User: My target is a TonB-dependent receptor from Tenacibaculum: MFKKTPFFFLMIFSVALSAQISLKGKVYDEYLDPLPNVSIKSLQSTAATTSTSAGDFTLIIARKLPCIIQVSATGHKKEVIQIKSLDQELNIVLKELK
My starting antibody Fv is: VH: QVQLQESGPGLVKPSETLSLTCTVSGFSVSSEPWHWVRQAPGKGLEWLGVILGSANPDYNTPFTSRLTISVDTSKNQFSLKLSSVTAADTAVYYCARFWGRVLDHWGQGTLVTVSS VL: EIVLTQSPDFQSVTPKEKVTITCRASQSVNSYLHWYQQKPDQSPKLLIKHASTLESGIPSRFSGSGSGTDFTLTINSLEAEDAATYYCQQAHSRSLTFGQGTKLEIK

Folding the sequences together gives this model.
């Protein structure tokens, strides 16, 4: 009577813990001044963050690329961006609404 | 602790391409706007252009046909190429960091002489 | 293009005197006007940012004022080490421009 189901279950659980990635970047206005308090959201999950006073952001998402993010700030046009790779920092420039 | 250092040939022949590199220490070259500024001997400061990470650069209007600014993230460097140079392009060339709409850190500058 | 015009181009000054340098913009730059000091064979050094904010490590004898089109750099009680060329620079537009410079010499 030897059923070893627990070992297989633990392997699946370990793989799930490694399935997060970090999207890092900076947000600027069209004059290359950093924008604070910019909303950065995943359109494919509940993941969201805001930019710092230096314009920096870090968005933690499930490891699944490509992903789609929305970047928005008061007084600026929204940007919807497809992220295909983690190899580059994201430098996002928002244009003012007129 | 931001440090900027220009490097490249000090002598360039007329009609050839001037090529300079700025090595950045203390910050990632991909996360800040980086500028080139030059100063002809005995003259004032002249802005050449800016690059933000790997994005398209902006150039001062007189230079749009001759100037290329680019980034090498693997070496933490950004570069300037000015084609078809003349004696009027003889200058000290500076790289600089841009933050909060200010050029707050400058390299030491490198003199480039355009002469036969 | 935003043109910045400095006055005077050159001034010979006695130590401990007050020095005033002006910068006039061809159109409003709001408060995006900066002042740099450049000593012979050196790179420019930031003195005043955003018209009136003293950069860290700069002596308090330096001050800046103005907004819009008319700006002033003031040196109270000039020191010998202040002999240099001074530049204003605007960042109101994405295309940066500098004033022509003001050279200060010590008598």
How does it sit?

Expert: All structures and outcomes here are model predictions, not measurements. Numbering is sequential along each chain; antibody residues carry VH or VL, and unprefixed residues are the target's.

VH Pro33, Val50, Leu52 and Phe98 cover the target's Tyr28 and Leu32. VH Arg101 forms salt bridges with Asp29 and Asp33, and VH Glu32 with Lys26. VH Ser30 hydrogen-bonds to Glu89 and Asn91, and VL Arg94 to Glu30's backbone.

User: What does VH S31R + W99V do?

Expert: VH Ser31 makes a backbone hydrogen bond to Tyr28; VH Trp99 rests against Pro34 and Ala54. Computed binding is about unchanged, so the parent sequence stays. Arginine keeps the bond and adds salt bridges to Asp56 and Glu89, while valine loses contact. The effects may cancel.

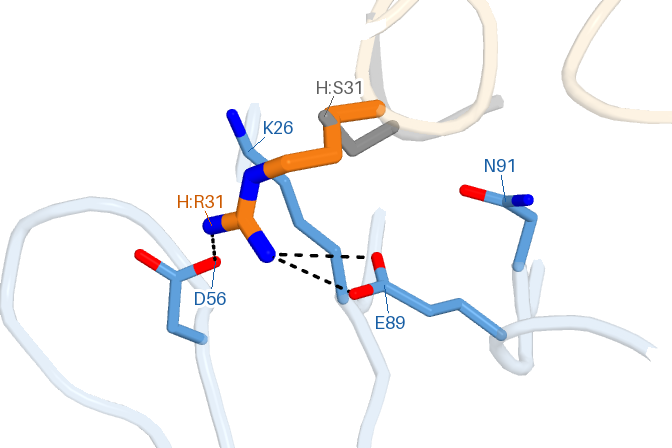
VH S31R near Asp56 and Glu89, with the old side chain gray, the new orange and target residues blue. Each close-up shows one of several predicted models, with close polar atoms joined by dashes; the text follows the consensus of the predictions, so the two can differ.

User: And VH N56F + G100L?

Expert: VH Asn56 has no steady contact; VH Gly100 grazes Asp33 and Pro34. This candidate scores above the parent sequence and replaces it. Phenylalanine lies against Asn91 and Val93, and leucine against Pro34. Either may help by burying nonpolar surface.

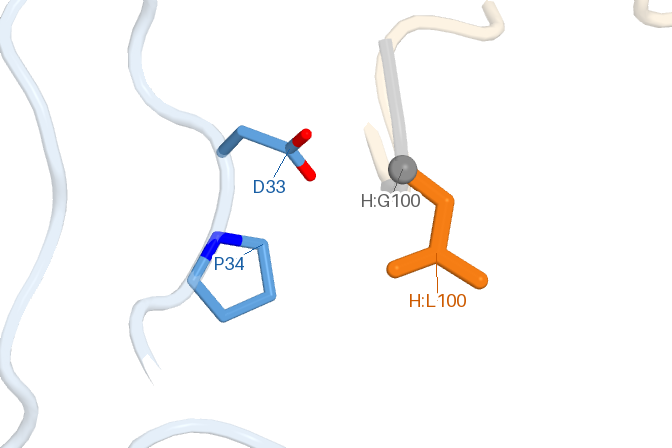
VH G100L beside Asp33 and Pro34.

User: What about VH P33Y + VH G53Q + VL H92F?

Expert: VH Pro33 sits against Tyr28 and Leu32, VH Gly53 brushes Asn91, and VL His92 brushes Tyr31. Computed binding drops sharply, with no reliable pose. Larger side chains may crowd the interface.

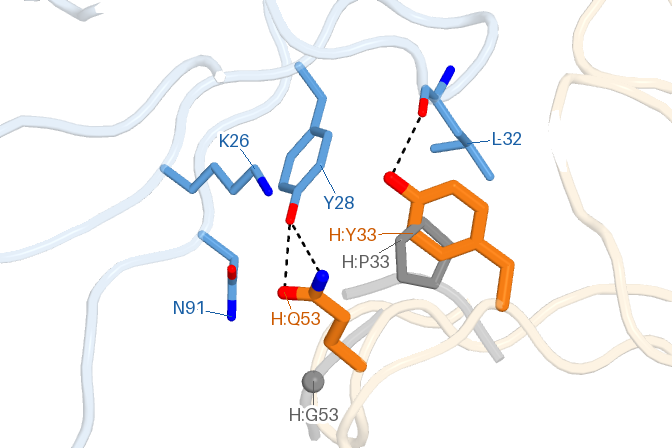
VH P33Y + G53Q near Tyr28, Leu32 and Asn91.

User: VH G53Y + VH S54D + VL S93R?

Expert: VH Gly53 and VL Ser93 skim Asn91 and Tyr31 respectively; VH Ser54 has no stable partner. The candidate scores far below the parent sequence, and its placement is uncertain. Tyrosine may not fit where glycine does.

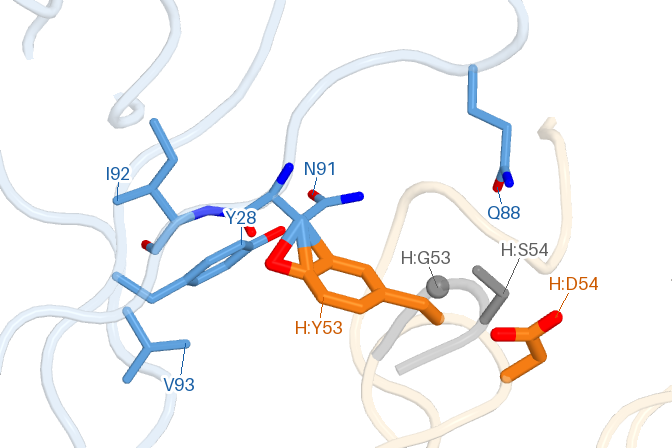
VH G53Y + S54D near Gln88 and Asn91.

User: How does VH S31T + VH L100W + VL R94D fare?

Expert: VH Ser31 bonds to Tyr28, VH Leu100 meets Pro34, and VL Arg94 now only grazes Glu30 and Tyr31. The set is predicted to be very harmful, leaving no dependable pose. Aspartate might repel Glu30, or tryptophan might be too bulky.

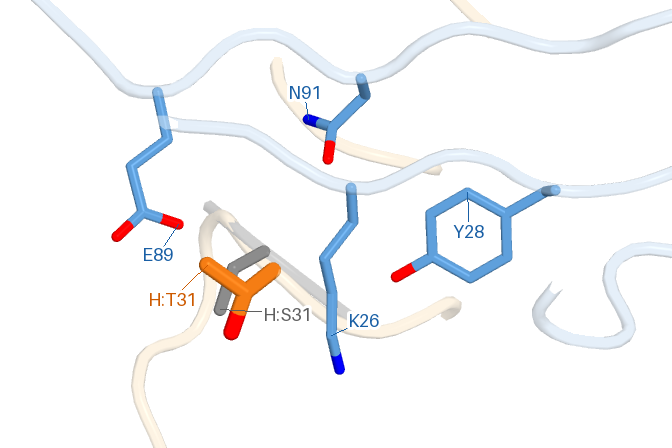
VH S31T near Lys26 and Tyr28.

User: And VH L100R + VL A91S?

Expert: VH Leu100 touches Pro34; VL Ala91 makes no lasting contact. The pair is predicted to be harmless but no improvement, so the parent sequence stays. Arginine hydrogen-bonds to Ser53's backbone, perhaps offsetting the lost packing, while serine finds no partner.

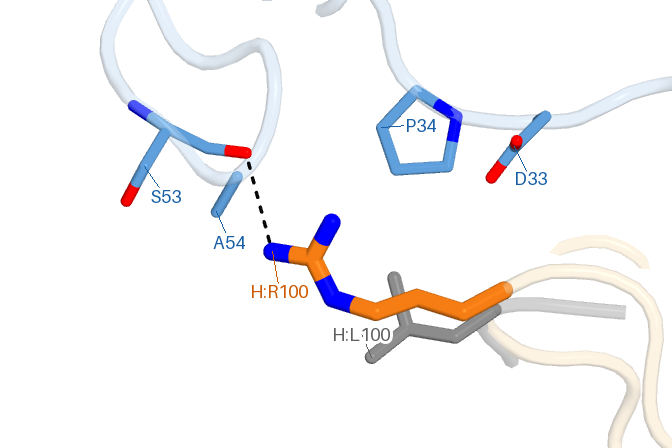
VH L100R near Pro34 and Ser53.

User: VH F56N + VH L100D + VL N30G?

Expert: VH Phe56 covers Asn91 and Val93, VH Leu100 covers Pro34, and VL Asn30 has no steady contact. Computed binding falls steeply, and the pose is unresolved. Both added hydrophobic contacts are probably lost, and aspartate may repel Asp33.

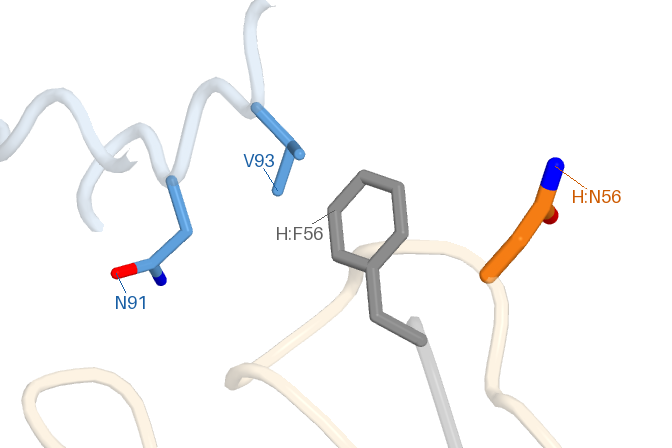
VH F56N beside Asn91 and Val93.

User: What happens with VH S28H + P33W?

Expert: VH Ser28 lacks a target partner; VH Pro33 nestles against Tyr28 and Leu32. The candidate is much less likely to bind, by the model, which cannot place it reliably. This again suggests little room around the proline.

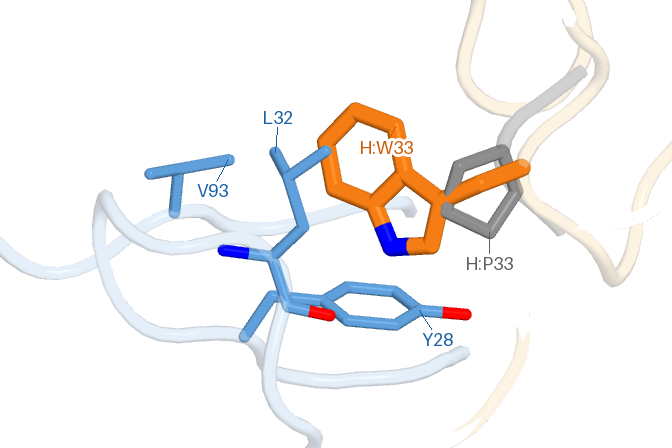
VH P33W near Tyr28 and Leu32.

User: VH S54E + VH R101L + VL Y32F?

Expert: Of these, only VH Arg101 engages steadily, pairing with Asp29 and Asp33 and leaning on Tyr31. The swaps are computed to be strongly unfavorable, with no settled pose. Losing both salt bridges is the likeliest cause.

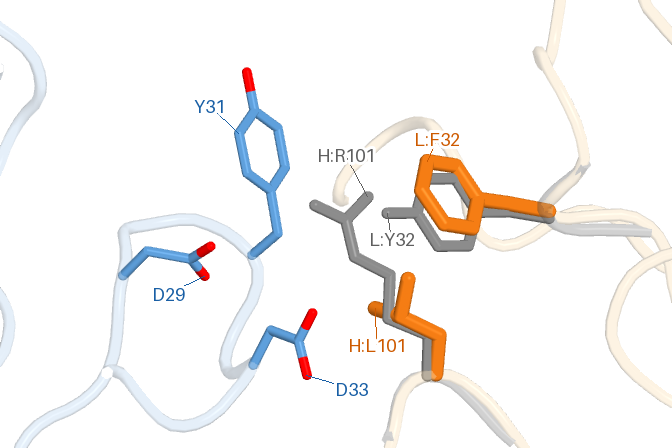
VH R101L + VL Y32F, overlaid on the earlier pose near Asp29, Tyr31 and Asp33.

User: And VH S31V + F98V + R101H?

Expert: VH Ser31 bonds to Tyr28, VH Phe98 contacts Leu32, and VH Arg101 holds the two aspartates. Computed binding goes far down, and contacts are uncertain. Histidine, shorter and mostly neutral, probably cannot replace arginine, and valine may fall short of Leu32.

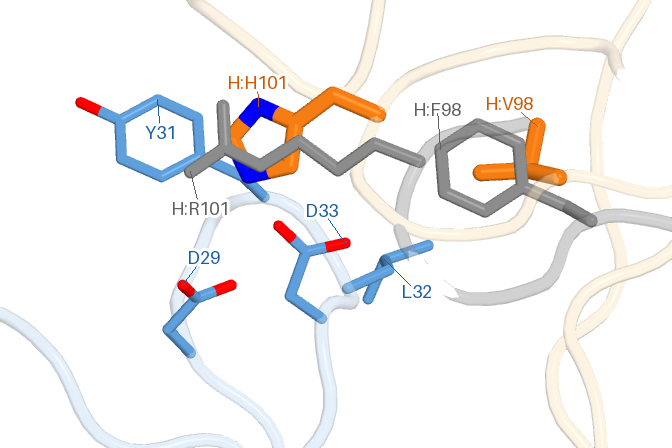
VH F98V + R101H near Asp29, Leu32 and Asp33.

User: What about VH L52G + L100I?

Expert: VH Leu52 lies across Tyr28 and Asn91, and VH Leu100 against Pro34. This scores far below the parent sequence, without a trustworthy pose. Glycine plausibly leaves a cavity, though isoleucine could contribute.

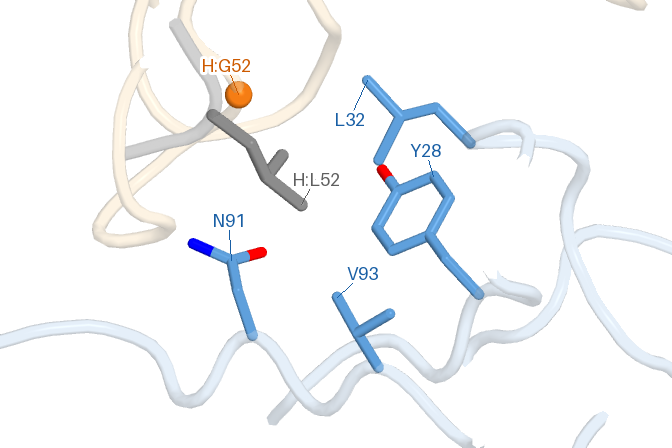
VH L52G, overlaid on the earlier pose near Tyr28 and Asn91.

User: VH F98K + VL Y32I?

Expert: VH Phe98 presses on Leu32; VL Tyr32 has no consistent contact. The pair is predicted to be very harmful, and no clear pose emerges. Burying a charge against Leu32 is probably costly.

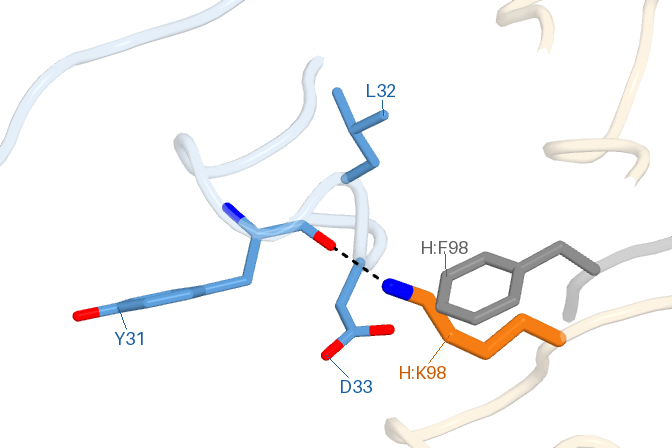
VH F98K near Tyr31, Leu32 and Asp33.

User: How about VH S54R + VH R101A + VL R94Y?

Expert: VH Ser54 is unengaged, VH Arg101 bridges Asp29 and Asp33, and VL Arg94 brushes Glu30 and Tyr31. Computed binding plunges, with no reliable placement. Removing two arginines from this acidic loop likely explains it.

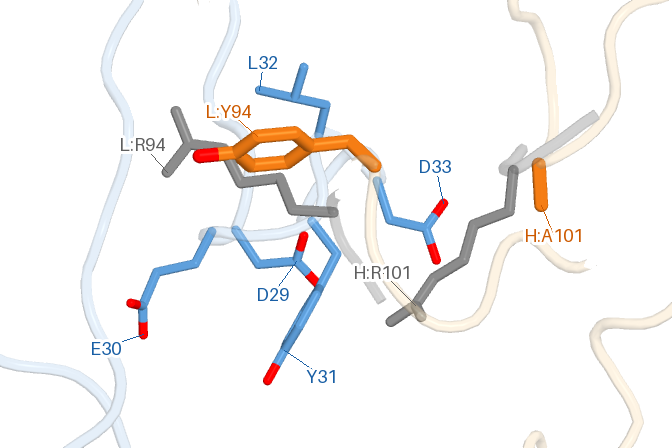
VH R101A + VL R94Y, overlaid on the earlier pose near Asp29, Glu30 and Asp33.

User: VH S30Y + L52N + L100Y?

Expert: VH Ser30 makes a backbone hydrogen bond to Asn91, VH Leu52 contacts Tyr28 and Asn91, and VH Leu100 contacts Pro34. The set is computed to be highly unfavorable, its pose undetermined. Asparagine may cover Tyr28 poorly, or the tyrosines may clash.

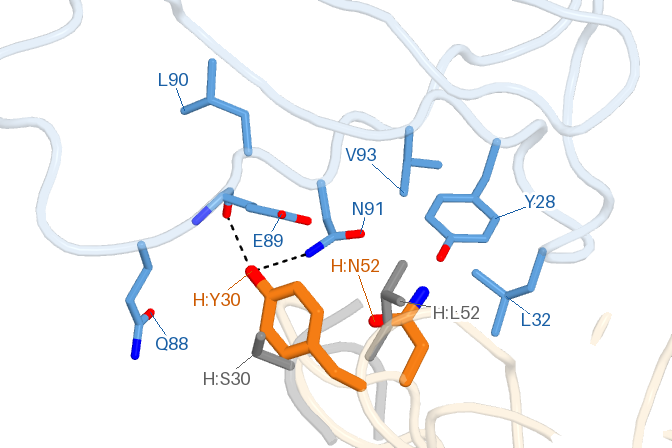
VH S30Y + L52N near Tyr28, Glu89 and Asn91.

User: And VH P33M + VH W99F + VL R94V?

Expert: VH Pro33 meets Tyr28 and Leu32, VH Trp99 meets Pro34 and Ala54, and VL Arg94 skims Glu30 and Tyr31. The candidate scores far below the parent sequence and cannot be placed confidently. Losing proline's compact, rigid ring may be responsible, but that swap is not isolated.

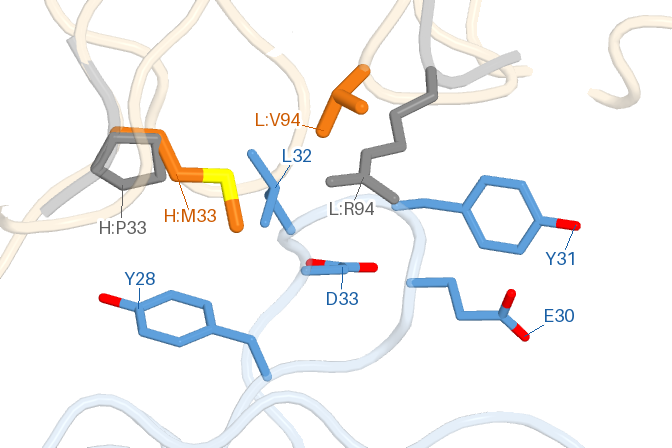
VH P33M + VL R94V, overlaid on the earlier pose near Tyr28, Glu30 and Leu32.

User: What about VH S54T + P57R + L100R?

Expert: VH Ser54 and Pro57 have no steady contacts; VH Leu100 touches Pro34. Computed binding goes up greatly, and this becomes the parent sequence. VH Thr54 hydrogen-bonds to Glu89 through backbone and side chain, VH Arg100 reaches both Pro34 and Ser53's backbone, and VH Arg57 has no target partner. Elsewhere, VH Ala55 settles against Asn91, VH Phe56 trades Asn91 for Leu32, and VL Arg94 gains a salt bridge to Glu30.

VH L100R appears earlier in a neutral pair, so a repositioned CDR-H2 loop is the likelier explanation, though no single swap can be credited.

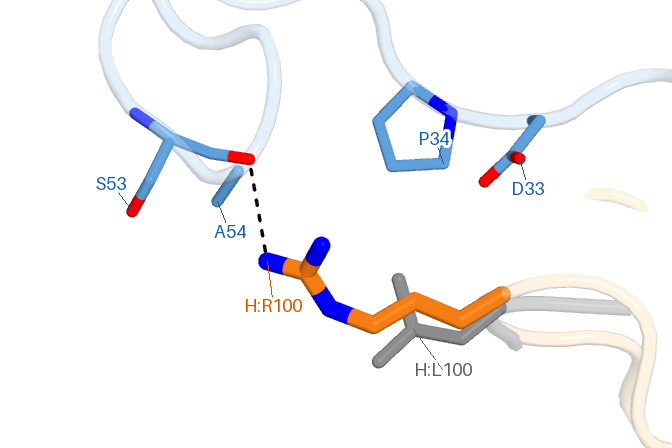
VH L100R beside Asp33, Pro34 and Ser53.

User: And VH L52Y + T54H + F56W?

Expert: VH Leu52 covers Tyr28 and Asn91, VH Thr54 bonds to Glu89, and VH Phe56 covers Leu32 and Val93. The candidate scores far below the parent sequence. Tyrosine adds contacts with Leu32 and Val93 and a hydrogen bond to Asn91, tryptophan keeps phenylalanine's partners, and histidine takes Gln88 instead of Glu89. However, VH Ser31 loses its bond to Tyr28, VH Ala55 its Asn91 contact, and VL Arg94 its salt bridge. The larger rings may push the antibody out of register.

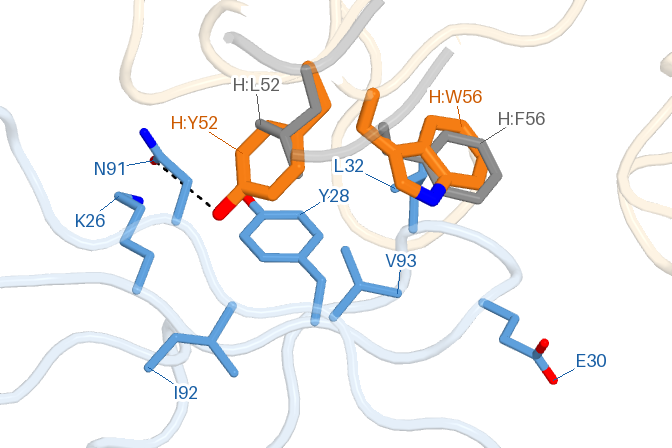
VH L52Y + F56W near Tyr28, Leu32, Asn91 and Val93.

User: Which design is best overall?

Expert: The one carrying VH S54T + N56F + P57R + G100R relative to the start. It scores far above that design, with a confidently predicted interface: VH: QVQLQESGPGLVKPSETLSLTCTVSGFSVSSEPWHWVRQAPGKGLEWLGVILGTAFRDYNTPFTSRLTISVDTSKNQFSLKLSSVTAADTAVYYCARFWRRVLDHWGQGTLVTVSS VL: EIVLTQSPDFQSVTPKEKVTITCRASQSVNSYLHWYQQKPDQSPKLLIKHASTLESGIPSRFSGSGSGTDFTLTINSLEAEDAATYYCQQAHSRSLTFGQGTKLEIK

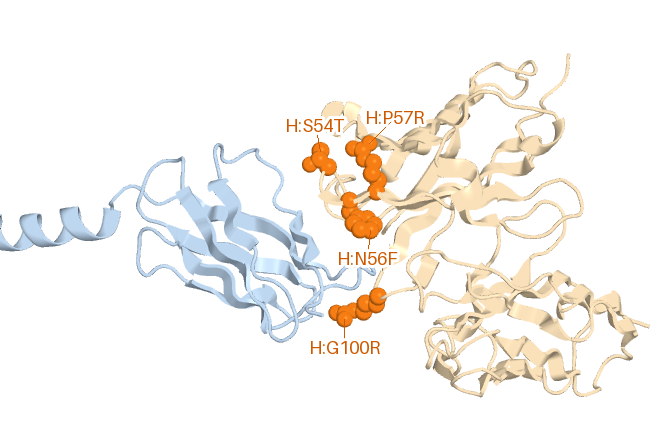
The final complex, target pale blue and antibody pale orange, with side chains that differ from the start as orange spheres.

User: What does this target want from a binder?

Expert: The predictions favor a snug nonpolar cover over Tyr28, Leu32 and Val93, made by VH Pro33, Val50, Leu52, Phe56 and Phe98. They favor complementary charges around it: VH Arg101 for Asp29 and Asp33, VL Arg94 for Glu30, and VH Glu32 for Lys26. A small hydrogen-bond donor, VH Thr54, suits Glu89, while VH Trp99 and Arg100 cover Pro34.

They argue against enlarging VH Pro33 or Gly53, shrinking VH Leu52 or Phe98 or making them polar, removing positive charge near the acidic loop, and crowding CDR-H2 with larger rings. Because the swaps come in groups, these preferences for single positions remain inferences.